# Reading mutations in a minibinder against a LysR-type domain

The target is an HTH lysR-type domain-containing protein from Enterobacteriaceae, and the sequence used here may be just one domain of it. The site combines a largely hydrophobic helical surface, including target L51, V72, M75, I76, L79 and L82, with a loop near the target's N terminus.

Target sequence: MTTSRLHSLDIRLLRAFAVVAEENNISRAAQRLFISQPPLTRHIRHLEAQLGVTLFQRHSKGLILTDAGREVLEMIQPLLVLQNARWRH

Starting minibinder, 92 residues: MELNEDSELVKAVIRFLELLLRFRLKRNGLTVVESSREVFKDIIIYKFETNNGTKYVARLYVKDGKLNVEYYVIDNKGVRYDLFYITLPLSN

Backbone model:
């Protein structure tokens, strides 16, 4: 089960990542996604493992994007738009 | 619909994969020494060969109204390792 996650990149994980990046706060992102914080944290870690990159880092002002995270966010925006990601209304 | 390398979705996918490739190559100290793109009616194949003989391959095709993307690596011994697979519905 868990190893199959490394072969299938779920677009919903990319969407969750984008929401966390917009909020800079995992709790607010979880509220916006209608899930609790622990599963959201696991989704982000799963995505980082699938992509082979670290997307966020801890900072004194909360959770912030790494340089790689900013580049990934920029590159996935067209994908999310073309996939009709309704949560961005 | 016919797979087209100029479609906005295909371009977005390829730019995303190229970004991920850049991260992987930097982390492993590798460089691309050759790249190619082969466009067929039903399939587009992107290949990036690195300086140690490793090849990164993106194979794109349409099935059941969805864009399917296979992303994998072939190491210098010829062994294939799948990196990930994406399925994206085509918009109307």
């Amino acid at each position: 089960m868990t190893t199959s996650r490394l072969h299938s990149l779920d677009i919903r994980l990319l969407r969750a990542f984008a929401v966390v990046a917009e909020e800079n706060n995992i709790s607010r992102a979880a509220q916006r996604l209608f899930i609790s914080q622990p599963p959201l944290t696991r989704h982000i870690r799963h995505l980082e493992a699938q992509l082979g990159v670290t997307l966020f880092q801890r900072h004194s002002k909360g959770l912030i994007l790494t340089d790689a995270g900013r580049e990934v966010l920029e590159m996935i925006q067209p994908l999310l738009v073309l996939q009709n990601a309704r949560w961005r209304h | 619909m016919e797979l087209n390398e100029d479609s906005e979705l295909v371009k977005a996918v390829i730019r995303f994969l190229e970004l991920l490739l850049r991260f992987r190559l930097k982390r492993n100290g590798l460089t691309v020494v050759e790249s190619s793109r082969e466009v067929f009616k039903d399939i587009i194949i992107y290949k990036f060969e690195t300086n140690n003989g490793t090849k990164y391959v993106a194979r794109l095709y349409v099935k059941d109204g969805k864009l399917n993307v296979e992303y994998y690596v072939i190491d210098n011994k010829g062994v294939r390792y799948d990196l990930f697979y994406i399925t994206l519905p085509l918009s109307n």

The binder begins with helix 1 lying on the target's helices, while strand 5 makes backbone hydrogen bonds with target H7 and L9. However reasonable they look, all structures and binding effects here are computed, not measured.

Each variant is built on and compared with the reference, the best design so far, and replaces it only by scoring above it. Mutations always refer to the binder, and target residues are labelled as such.

## Variant 1

R27K/Y85S gives stronger predicted binding and becomes the reference. Position 27, on helix 1, loses its hydrogen bond to the backbone of target G52. On strand 5, S85 keeps the bonds to target H7 and L9, which use main-chain atoms and need no tyrosine ring. Binder F16 also shifts from target L9 toward L51. These contacts do not clearly explain the gain, and neither mutation can be credited alone.

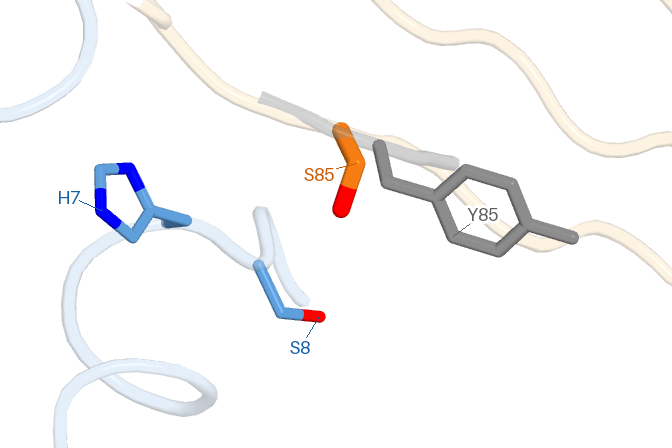
Y85S beside target H7 and S8, with the old side chain gray, the new one orange and target residues blue. The close-ups each come from a single predicted structure, whose polar contacts are dashed; the description keeps to bonds found in a majority of the models.

## Variant 2

F16Y/F84Y scores far below the reference, and the complex cannot be modelled reliably. In the reference, F16 on helix 1 rests against target L51, M75, I76 and L79, and F84 on strand 5 against target L9 and L51. Each tyrosine adds a hydroxyl, which may be costly to bury among such nonpolar neighbours.

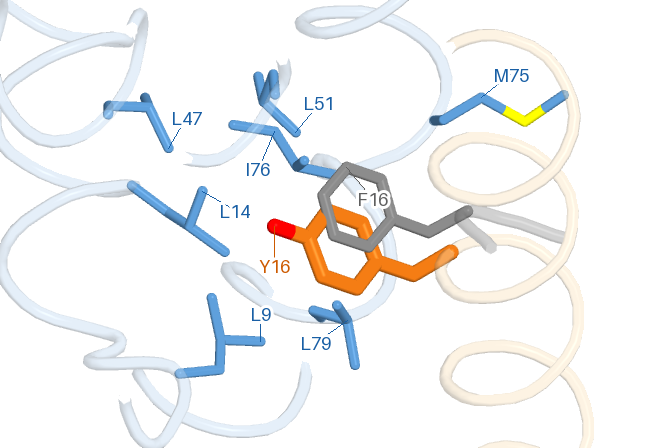
F16Y with target L9, L14, L47, L51, M75, I76 and L79.

## Variant 3

L9V/V13N/F84V/L90K is expected to hurt binding greatly, and leaves the binder's placement uncertain. The valines shorten side chains that meet target L82 (binder L9) and target L9 and L51 (binder F84). N13 puts a polar group near target L79, and K90 replaces a loop residue bonded to target R86 through the backbone. Lost hydrophobic packing is a plausible cause, though no single mutation is isolated.

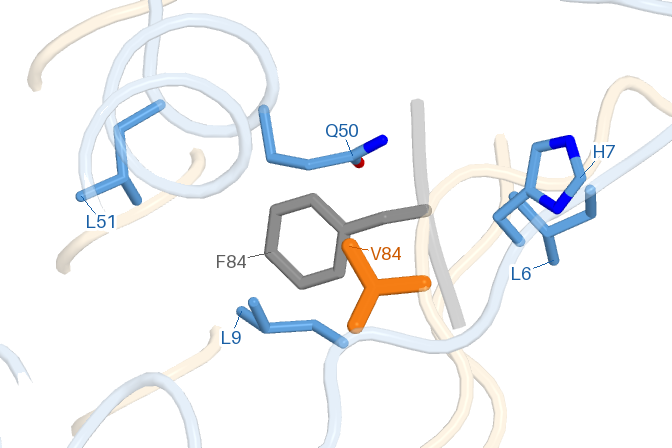
F84V with target L6, H7, L9, Q50 and L51.

## Variant 4

E8A/L90M leaves predicted binding about the same and is not kept. On helix 1, alanine touches target L82 just as glutamate does, suggesting that this contact needs no charge. M90 loses the backbone hydrogen bond to target R86. Unless the two effects cancel, both positions have some latitude.

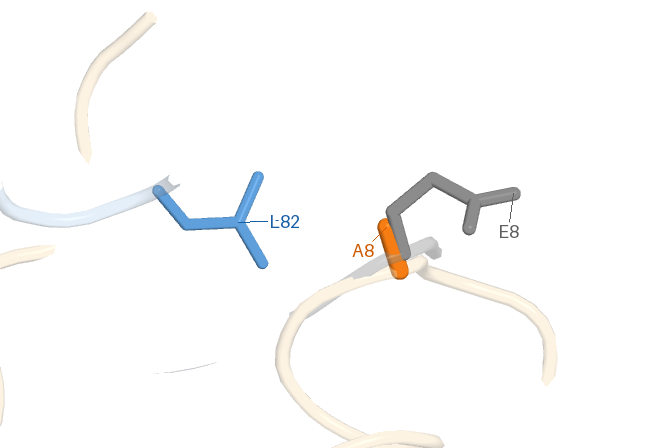
E8A beside target L82.

## Variant 5

With L9M/F16N/F23L/F84L, predicted binding is much weaker, and no dependable arrangement of the complex emerges. M9 alters the contact with target L82, and three aromatic rings disappear together, including F23, which lies against target V53, A68, E71 and V72. Small, polar N16 seems especially ill suited to its hydrophobic surroundings, but the four effects cannot be separated.

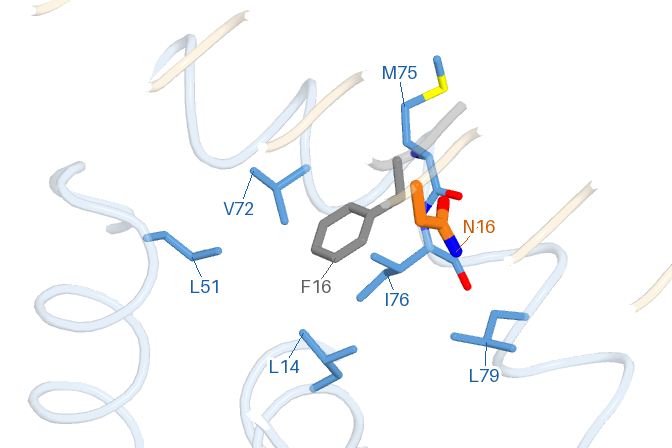
F16N with target L14, L51, V72, M75, I76 and L79.

## Variant 6

V13A scores below the reference. Valine and alanine both only graze target L79, while neighbouring binder F16 moves from target L51 back toward L9. Valine's extra methyl groups may help seat helix 1, despite making little direct contact.

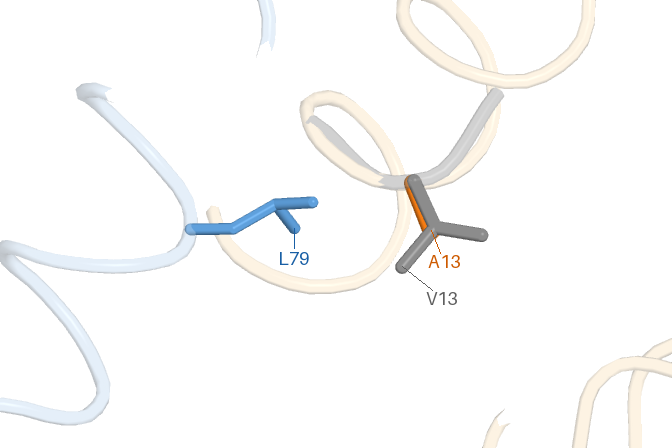
V13A beside target L79.

## Variant 7

Predicted binding is far weaker for V13A/L19I/R22M/L88I, whose position on the target is unresolved. V13A is already unfavorable alone, and R22M removes a positive charge near target E71. The isoleucines replace leucines that contact target E71, V72 and M75 (position 19) and target I11 and Q83 (position 88). Isoleucine is just as hydrophobic but branches closer to the backbone, so it may fit differently.

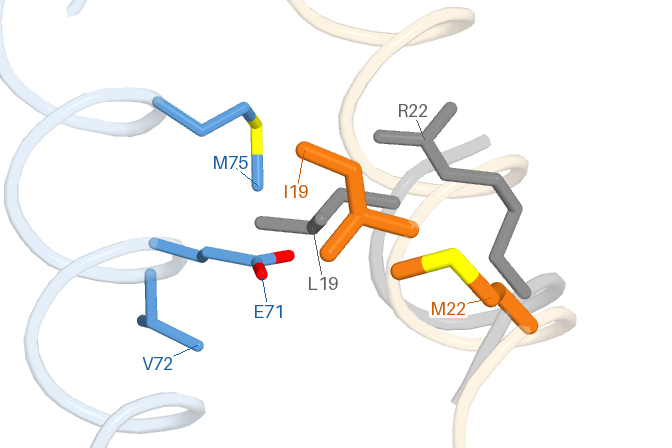
L19I and R22M with target E71, V72 and M75.

## Variant 8

V13Y is expected to hurt binding severely. Tyrosine makes fuller contact with target L79 than valine does, so added contact is no guarantee of improvement. The ring may crowd the interface, although the contacts do not show this. Together with V13A, the result suggests that position 13 prefers a modest hydrophobic side chain.

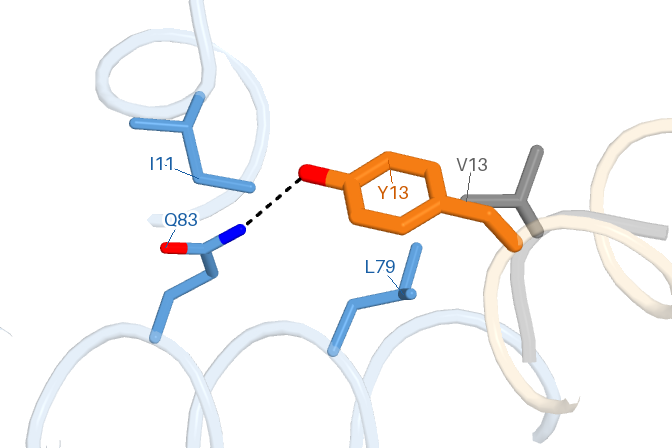
V13Y with target I11, L79 and Q83.

## Variant 9

R22E/R24Q scores well below the reference, by a large margin. On helix 1, E22 puts a negative charge close to target E71, where arginine offers a complementary one, so repulsion is a likely contributor. R24 brushes target Q50, L51 and G52, whereas Q24 reaches only L51. Binder F16 also loses its contact with target L51.

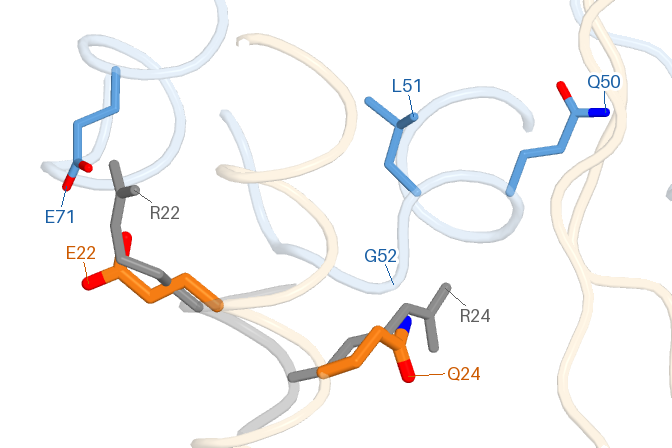
R24Q and R22E with target Q50, L51, G52 and E71.

## Variant 10

K27F/F84V makes predicted binding much weaker. Neither lysine nor phenylalanine at position 27 holds a lasting contact with the target. V84 still meets target L9 but no longer reaches L51. Binder F16 loses target L51 too, and S85 loses its backbone bond to target H7. This suggests that the ring at 84 supports both helix and strand, though K27F may contribute.

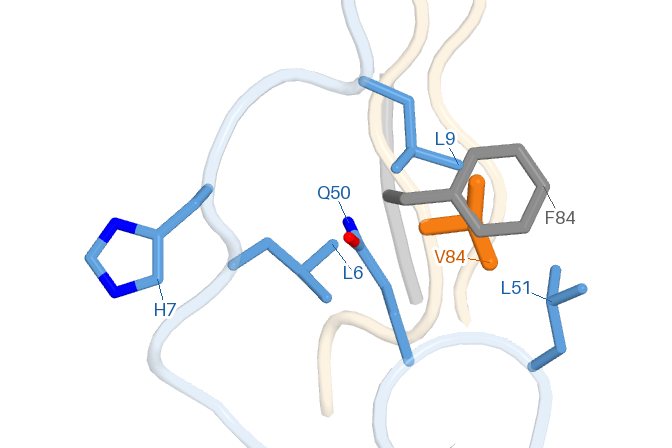
F84V among target L6, H7, L9, Q50 and L51.

## Variant 11

R24Q alone is expected to hurt binding. The light contacts with target Q50 and G52 disappear, binder F16 trades target L51 for L9, and binder F23 loses target E71. The long arginine may therefore help position helix 1. The drop is smaller than in variant 9, which suggests that R22E carries its own penalty.

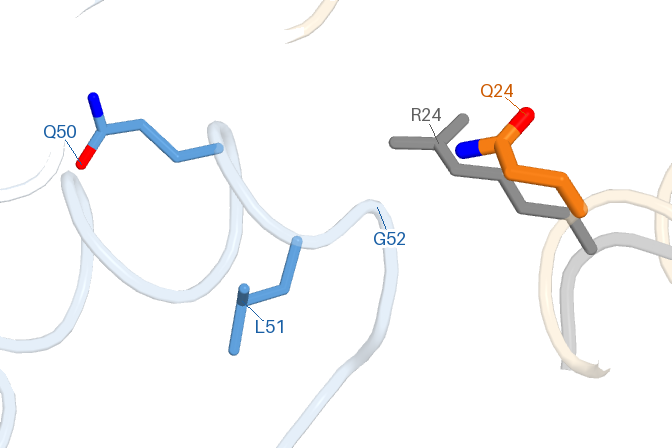
R24Q with target Q50, L51 and G52.

## Variant 12

D82E/L88Q falls far below the reference in predicted binding. Both positions are on strand 5. D82 only skims target H7, while the longer E82 settles against target L6. Q88 keeps the contact with target Q83 but loses I11. Giving up that hydrophobic pairing is a reasonable explanation, but D82E is not tested separately.

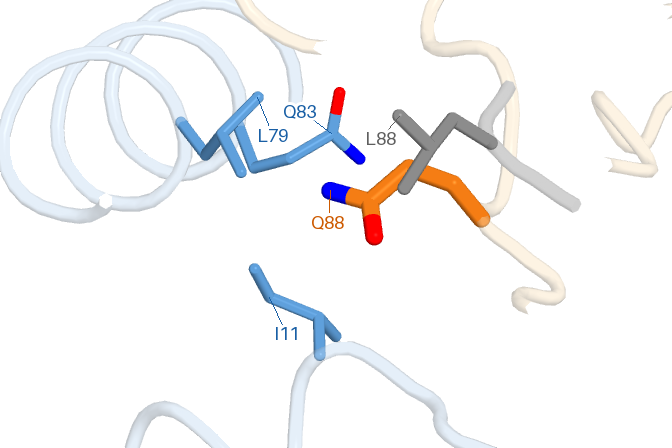
L88Q with target I11, L79 and Q83.

## Variant 13

For E8A/F16M/F84M/L88F, predicted binding is far weaker and the model offers no trustworthy binding geometry. E8A appears tolerated in variant 4, which points toward the other mutations. Flexible methionines replace the two rings beside target L51, and a bulkier ring replaces the leucine at target I11. All remain hydrophobic, so shape probably matters as well.

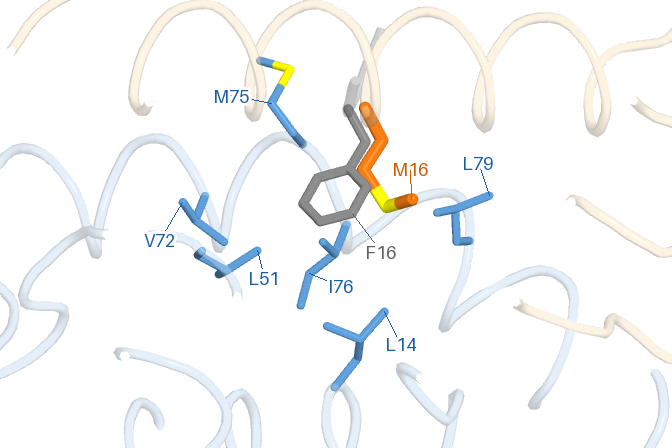
F16M with target L14, L51, V72, M75, I76 and L79.

## Variant 14

F23L is expected to help binding and becomes the new reference. Leucine keeps the contacts with target V53 and A68 and gives up those with target E71 and V72. A smaller side chain may let this part of helix 1 sit more comfortably, though the contacts alone do not explain the gain. The same mutation appears in variant 5, showing how a combination can hide a favorable change.

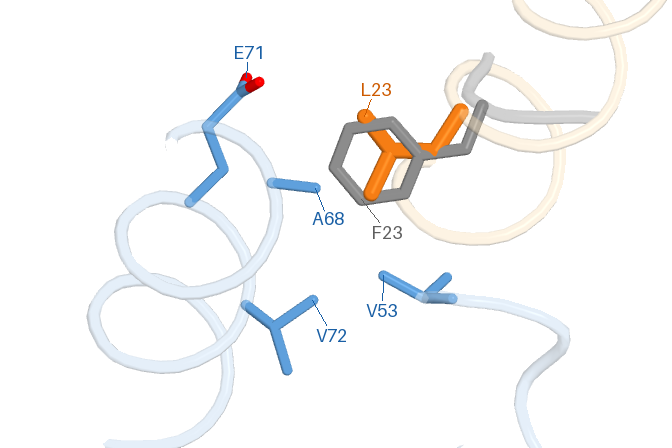
F23L with target V53, A68, E71 and V72.

## Variant 15

N92D scores level with the reference and is not carried forward. The binder's terminal asparagine lightly touches target A85, R86, W87 and R88, whereas aspartate makes no persistent contact. Despite the nearby arginines, the added negative charge brings no evident benefit, perhaps because the chain end is mobile.

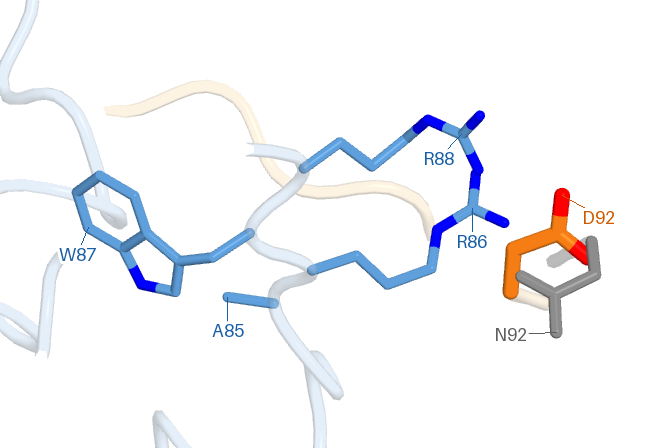
N92D with target A85, R86, W87 and R88.

## Variant 16

E2P/D82N/P89T/S91P strengthens predicted binding, and all four mutations are kept. N82 retains the contact with target L6 and adds a hydrogen bond to the backbone of target S4; unlike aspartate, its side chain can donate such a bond. T89 turns a glancing contact with target Q83 into a backbone hydrogen bond, and P91 rests more fully on target R86. Position 2 has no stable target contact before or after. Firmer attachment at both ends of strand 5 may explain the gain, but the credit is shared.

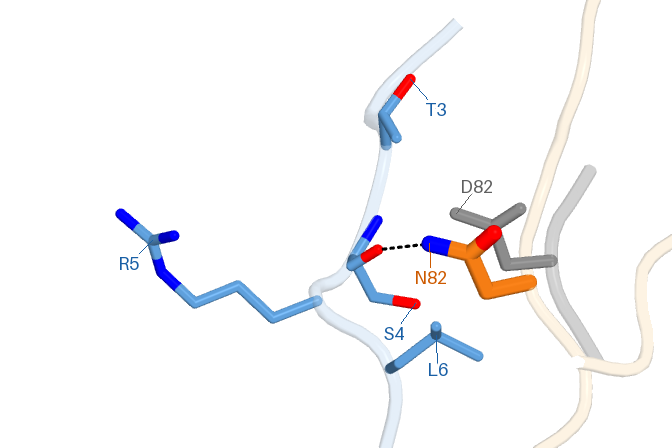
D82N with target T3, S4, R5 and L6.

## The resulting design

Variant 16 is the best design overall, carrying E2P/F23L/R27K/D82N/Y85S/P89T/S91P. Its predicted binding is far stronger than that of the starting design, and its interface is modelled with confidence.

Final sequence: MPLNEDSELVKAVIRFLELLLRLRLKKNGLTVVESSREVFKDIIIYKFETNNGTKYVARLYVKDGKLNVEYYVIDNKGVRYNLFSITLTLPN

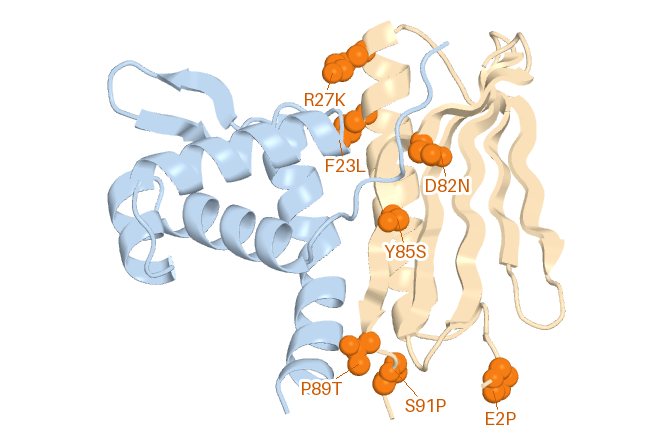
The final complex, with the target pale blue, the binder pale orange and side chains that differ from the start as orange spheres.

## What the predictions favor

On helix 1, the predictions favor a well-fitted hydrophobic face. Binder F16 and L20 meet target L51, with F16 also covering target M75 and I76. Binder L19 lies on target V72 and M75, A12 and V13 on target L79, and L9 on target L82. Valine is preferred to alanine or tyrosine at 13, and leucine to phenylalanine at 23. Arginine suits position 22, forming a salt bridge with target E71 in the final model, and is preferred to glutamine at 24. K27 ends up bonded to the backbone of target G52.

On strand 5, they favor backbone pairing between position 85 and target H7 and L9, flanked by hydrophobic side chains: F84 and I86 on target L9, and L88 on target I11. N82, T89 and P91 add contacts with target S4, Q83 and R86, respectively. Positions 8, 90 and 92 appear more permissive.

The changes to avoid are a negative charge facing target E71, a smaller or much larger residue at 13, and loss of R24. Every variant that replaces F16, F84 or L88 also scores far below its reference. Those mutations always come in combinations, so the individual costs are uncertain, but the predictions favor keeping all three.